# Fitting a minibinder to CorA, one side chain at a time

Let's begin with a phenylalanine. It sits in a loop of our target, the magnesium and cobalt transport protein CorA from Odoribacteraceae, and the first helix of a 65-residue minibinder rests against it. Elsewhere, the site offers neighboring tyrosines, a leucine and several acidic side chains.

Here is the target: MYEKNDKRRVYWLIDLYLAGKIDDKTFCDEFYYSYGLEMDGSTLTKLEREVFDVLDIVTGRFSFVEEEDPEIRKAFFDKKDLCYTIIEAKRSFEKQKNLMTDPYSY

And here is our starting binder: MDDEELREEVREILVEQGNRSALDYAAALSGSPPESLSEESYEKARARYEQEVDDVVAILKAARQ

Predicted structure:
Amino acid sequence: MYEKNDKRRVYWLIDLYLAGKIDDKTFCDEFYYSYGLEMDGSTLTKLEREVFDVLDIVTGRFSFVEEEDPEIRKAFFDKKDLCYTIIEAKRSFEKQKNLMTDPYSY
Amino acid sequence: MDDEELREEVREILVEQGNRSALDYAAALSGSPPESLSEESYEKARARYEQEVDDVVAILKAARQ
Repeated sequence: MYEKNDKRRVYWLIDLYLAGKIDDKTFCDEFYYSYGLEMDGSTLTKLEREVFDVLDIVTGRFSFVEEEDPEIRKAFFDKKDLCYTIIEAKRSFEKQKNLMTDPYSY
Repeated sequence: MDDEELREEVREILVEQGNRSALDYAAALSGSPPESLSEESYEKARARYEQEVDDVVAILKAARQ
């Protein structure tokens, strides 16, 4: 269990989401409480900052309702966008780790 | 449309869409603030909410031109 200001909590939330253990709303809310409110950006690598910033945009404008107005829908992200963004975040971190041959050196 | 009227429309949209910072701010205005947020975290939530309003306003203005 990680504190909200610990960047490892974001990795944990990603893994929980991809394992089907938390839903879209829980991921978005808990990511917001960590990265949006509690986390000190000075502890992040350049890759982490770039990846978390993208997650932050998508989770912040994720739509939990079916929006009928197409102009309003342009301002929001849907489940496909969220899933894609989370999968790409995981892939980015795995790719960097594999390039250094030690998969768990942080 | 008046800029302030559009901003108010966007605030309502964010609440309806389930945006967490918008919901936390609306709860505080109605006298039921989230008890788990410190004053510092609440002020960050408010600032972030206003930024998201600005971002959505810009997107809607571009879409409606």

That phenylalanine is the target's Phe76. We make each mutation in the binder, building on the running best and comparing the mutant with it. All the structures and binding effects are computed, so please don't take them for experimental findings.

## 1. Leucine in place of Ile13

Introducing leucine in place of Ile13 keeps predicted affinity about the same. Either side chain reaches from the first helix to the target's Ile72 and Phe76, which suggests some tolerance for hydrophobic shape. The binder's Asp24 also gains a hydrogen bond to the target's Tyr32, without evident benefit. We keep isoleucine.

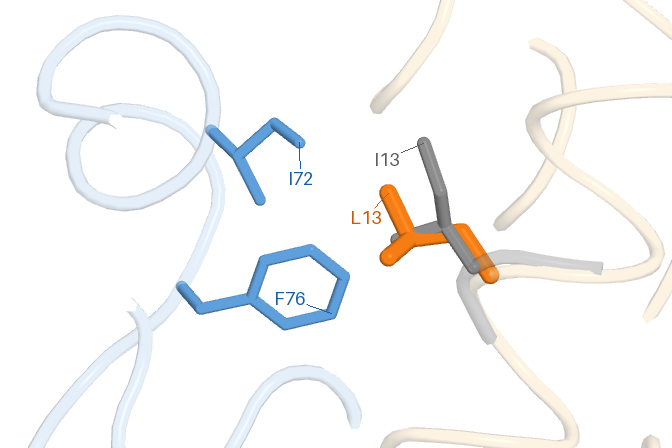
Leucine (orange) in place of Ile13 (gray), with the target's Ile72 and Phe76 in blue. The close-ups each come from a single predicted structure, whose polar contacts are dashed; the text counts only contacts that most of the models share.

## 2. Tyrosine in place of Val56

Tyrosine in place of Val56 is a predicted loss for binding. Valine, on the third helix, lies against the target's Ala75. Tyrosine instead reaches the target's Phe76 and hydrogen-bonds to its Gly60 backbone, while the binder's Leu60 and Ala63 lose touch with target Ile72 and Glu71, respectively. The bulky ring probably unsettles the helix's fit, and valine stays.

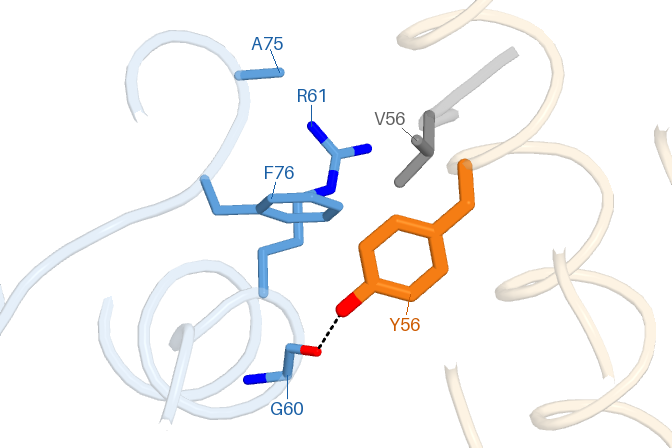
Tyrosine in place of Val56, with the target's Gly60, Arg61, Ala75 and Phe76.

## 3. Histidine in place of Gln17

The change is histidine in place of Gln17, and the computed verdict is stabilizing for binding. This first-helix position retains hydrogen bonds to the target's Ser63 and Glu67, a backbone bond to its Phe64, and contact with its Phe76. The ring adds packing against target Ser63, Val65 and Glu67, so it seems to fill the space better while remaining polar. This mutant becomes the running best.

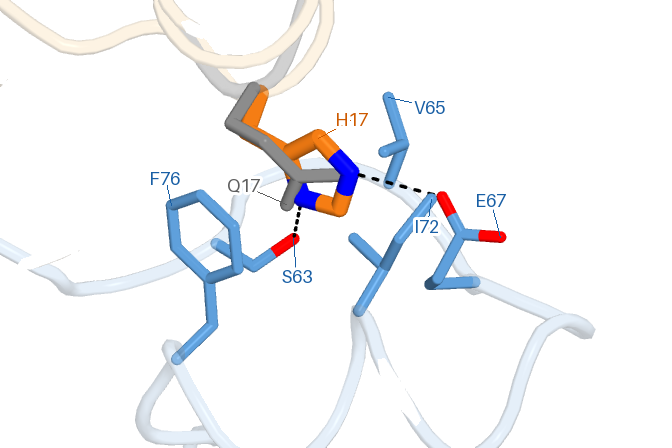
Histidine in place of Gln17, with the target's Ser63, Val65, Glu67 and Phe76.

## 4. Aspartate in place of Glu16

Putting aspartate in place of Glu16 leaves modelled affinity essentially unchanged. From the first helix, both acids only graze the target's Val65, so shortening the side chain presumably sacrifices little. Glutamate stays.

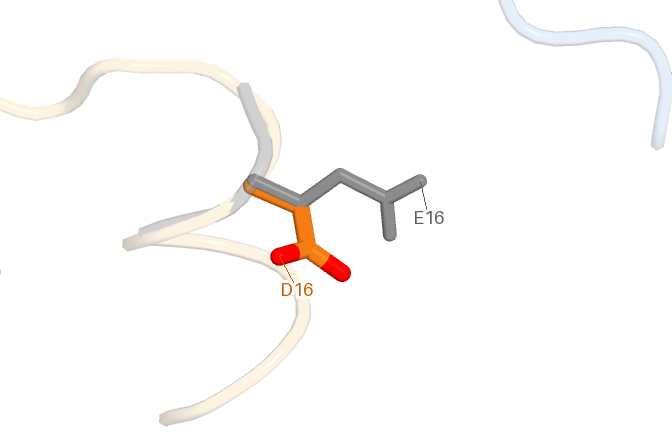
Aspartate in place of Glu16, with no target residue near enough to draw.

## 5. Arginine in place of His17

Arginine in place of His17 is a loss for predicted binding. It preserves much of the packing and forms a salt bridge with the target's Glu67. However, the hydrogen bond to target Ser63 and the packing against Glu67 disappear, and the binder's Ala45 leaves the target's Leu37. A compact ring's fit may matter more here than complementary charge. We keep histidine.

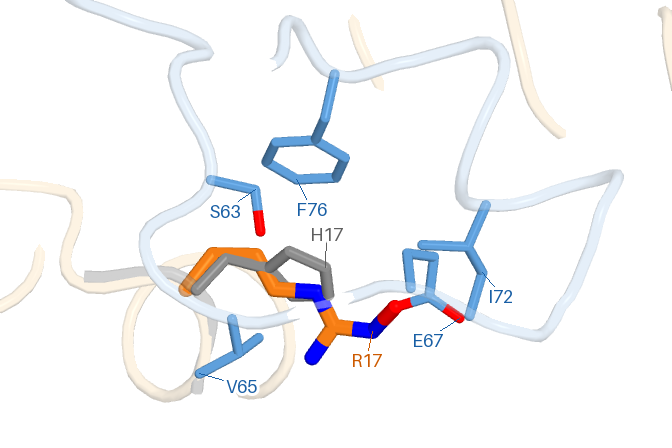
Arginine in place of His17, with the target's Ser63, Val65, Glu67 and Phe76.

## 6. Glutamate in place of Leu37

For glutamate in place of the binder's Leu37, the predicted verdict is neutral. This loop leucine touches a target leucine that happens also to be Leu37. Glutamate gives up that contact and brings its charge near the target's similarly negative Glu38. The contacts don't explain why this goes unpenalized. Leucine stays.

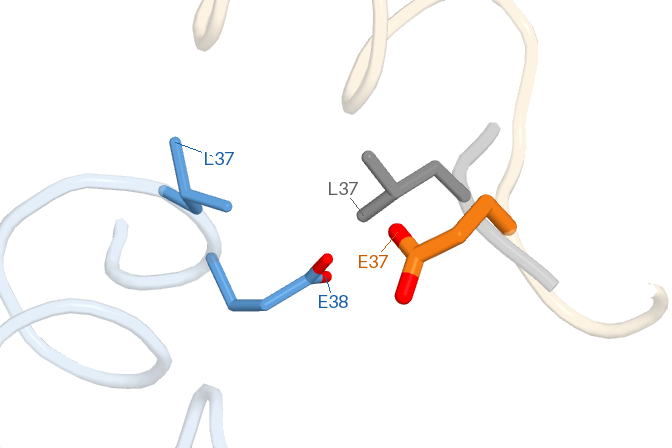
Glutamate in place of binder Leu37, with the target's Leu37 and Glu38.

## 7. Valine in place of Ser21

Introducing valine in place of Ser21 lowers predicted affinity. Both residues touch the target's Tyr32 from the second helix, but other contacts shift. The binder's Arg48 stops packing against target Tyr32 and Gly36, and binder Ala45 leaves target Leu37.

In exchange, Arg48 hydrogen-bonds to the target's Asp56 backbone, and binder Glu52 forms a salt bridge with target Arg61. The branched valine may disturb more than these bonds repay. We keep serine.

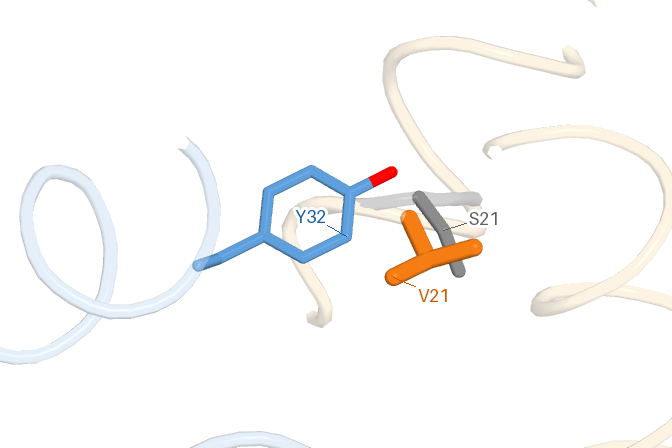
Valine in place of Ser21, with the target's Tyr32.

## 8. Tyrosine in place of Ile59

Tyrosine in place of Ile59 is a large predicted loss. Either residue meets the target's Lys74 and Ala75 from the third helix. With tyrosine, the binder's Val56 loses contact with that alanine, although binder Glu52 now touches target Arg61. Perhaps the ring props the helix away from the surface. Isoleucine stays.

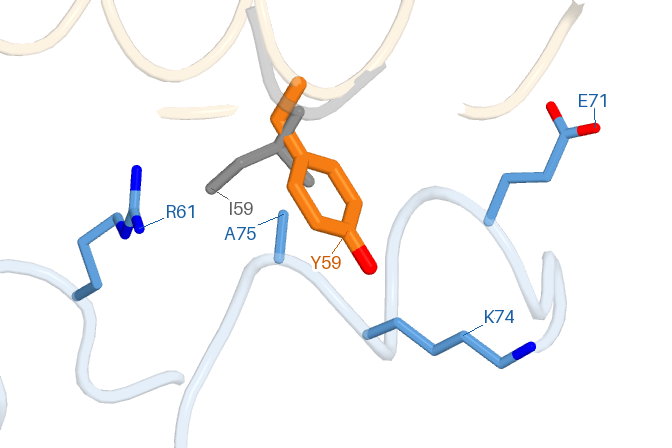
Tyrosine in place of Ile59, with the target's Arg61, Glu71, Lys74 and Ala75.

## 9. Threonine in place of Arg20

The mutation is threonine in place of Arg20, and the modelled verdict is destabilizing for binding. Arginine, on the second helix, forms a salt bridge with the target's Asp29, despite the positive target Lys25 nearby. Threonine hydrogen-bonds to Asp29 and still touches the target's Tyr32 and Tyr33. Apparently the salt bridge is worth more than relief from repulsion, and we keep arginine.

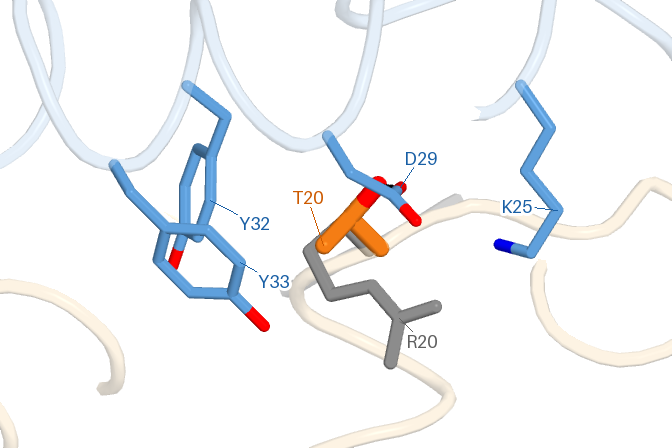
Threonine in place of Arg20, with the target's Lys25, Asp29, Tyr32 and Tyr33.

## 10. Proline in place of Glu16

Putting proline in place of Glu16 reduces computed affinity. The position still only brushes the target's Val65, while the binder's Asp24 and Leu37 gain contacts with target Tyr32 and Tyr33, respectively. None of that explains a loss, but proline lacks a backbone amide hydrogen and may distort the helix. We keep glutamate.

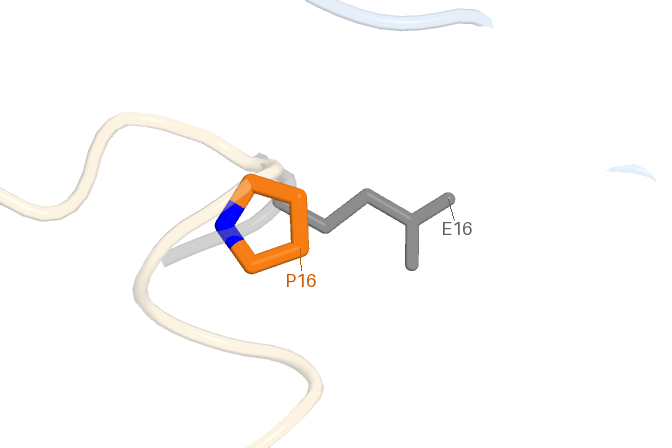
Proline in place of Glu16, with no target residue close enough to show.

## 11. Phenylalanine in place of Ser41

Phenylalanine in place of Ser41 is a large predicted gain for binding. This loop position trades a hydrogen bond to the target's Glu38 for packing against both that residue and target Leu37. Nearby, the binder's Ser36 and Leu37 settle against target Tyr33, and the Ser36 backbone hydrogen-bonds to target Lys4.

The ring plausibly covers exposed hydrophobic surface and helps seat the whole loop. We carry it forward, alongside His17, in the new running best.

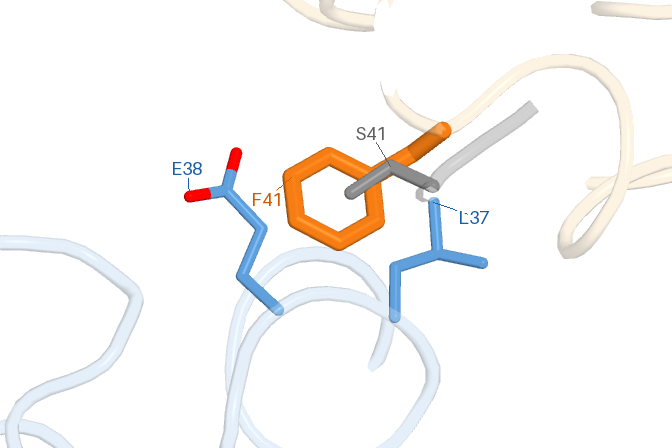
Phenylalanine in place of Ser41, with the target's Leu37 and Glu38.

## 12. Threonine in place of Glu16

With threonine in place of Glu16, the computed verdict is neutral. Contact with the target's Val65 remains marginal, and the negative charge appears dispensable. The running best stands.

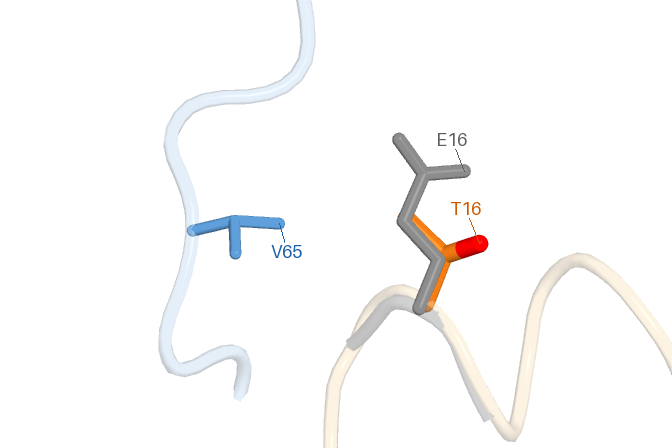
Threonine in place of Glu16, with the target's Val65.

## 13. Tyrosine in place of Ile59, alongside Phe41

Introducing tyrosine in place of Ile59 into the binder that now carries Phe41 lowers predicted affinity. The position still touches the target's Lys74 and Ala75, and binder Glu52 again reaches target Arg61. But binder Val56 again loses Ala75, and binder Ala63 also leaves target Glu71. The improved loop doesn't seem to relieve the crowding here. Isoleucine stays.

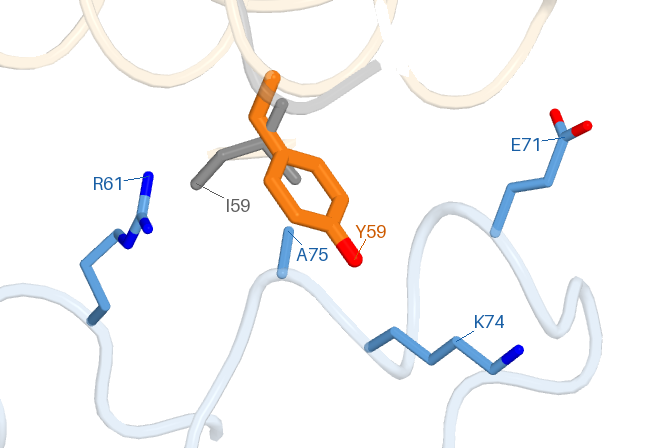
Tyrosine in place of Ile59, beside the target's Arg61, Glu71, Lys74 and Ala75.

## 14. Glutamine in place of Glu16

Glutamine in place of Glu16 is predicted to be binding-neutral. Like the acid, the amide hardly reaches the target's Val65. Next door, the binder's His17 loses its backbone hydrogen bond with target Phe64, so that bond may not be essential. We retain glutamate.

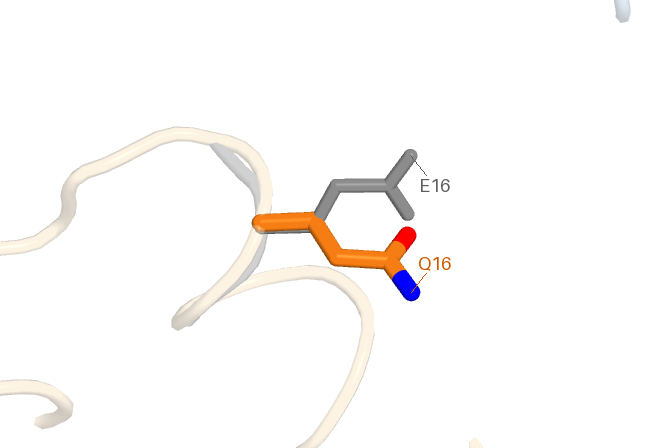
Glutamine in place of Glu16, with no target residue within drawing range.

## 15. Serine in place of Lys44

The change is serine in place of Lys44, and the predicted verdict is neutral. Lysine, on the third helix, leans on the target's Leu37 and hydrogen-bonds to its backbone, whereas serine scarcely reaches it. Those contacts seem to contribute little, perhaps because the binder's Phe41 also covers that leucine. Lysine stays.

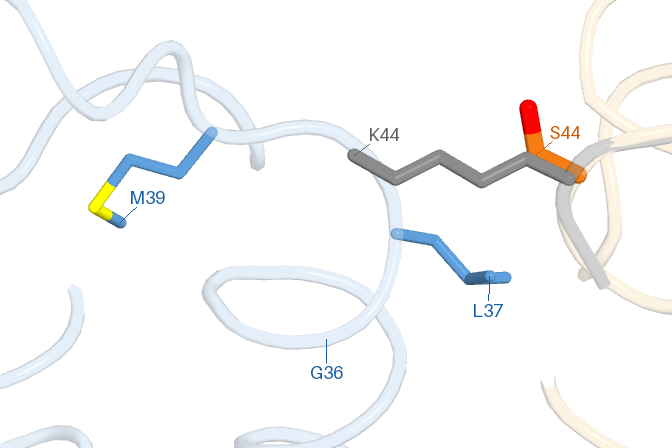
Serine in place of Lys44, with the target's Gly36, Leu37 and Met39.

## 16. Isoleucine in place of Leu37

Putting isoleucine in place of the binder's Leu37 holds predicted affinity about level. It keeps contact with the target's Tyr33 and adds contact with the target's Leu37. Since glutamate is also tolerated in our earlier mutant, this loop position appears permissive. We keep leucine.

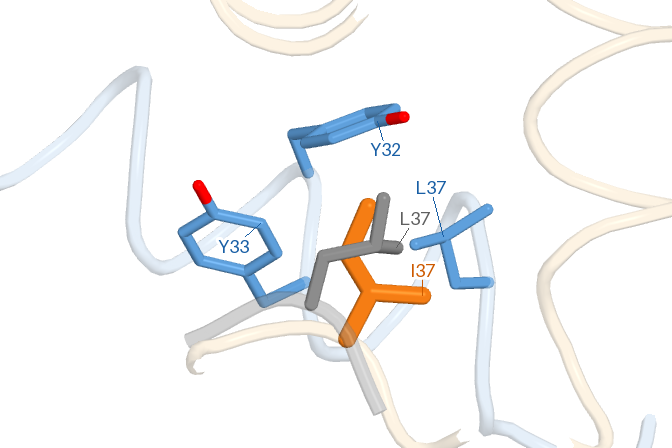
Isoleucine in place of binder Leu37, with the target's Tyr32, Tyr33 and Leu37.

## What this target wants from a binder

Our overall best carries histidine in place of Gln17 and phenylalanine in place of Ser41. Its predicted binding is far better than the starting binder's, and its interface is modelled with confidence.

Here is its sequence: MDDEELREEVREILVEHGNRSALDYAAALSGSPPESLSEEFYEKARARYEQEVDDVVAILKAARQ

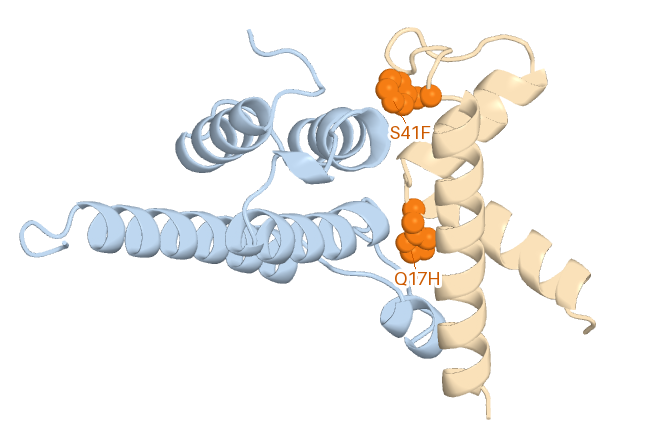
The final complex, with the target pale blue, the binder pale orange, and the binder's His17 and Phe41 as orange spheres.

So what do the predictions favor? At binder position 41, they favor a large hydrophobic side chain, phenylalanine, over the target's Leu37 and Glu38. At position 17, they favor histidine, which both packs and hydrogen-bonds along the target's loop from Ser63 to Glu67. Beside it, the binder's hydrophobic residues 13 and 14 cover the target's Phe76.

On the second helix, the predictions prefer Arg20 opposite the target's Asp29, and the small Ser21 against its Tyr32. On the third, they prefer the aliphatic Val56 and Ile59 around the target's Ala75.

Binder positions 16, 37 and 44 look more forgiving. The predictions argue against proline at 16, arginine at 17, threonine at 20, valine at 21, and tyrosine at 56 or 59. Several of those mutants add a hydrogen bond or salt bridge, so whenever you gain one, check what packing you give up for it.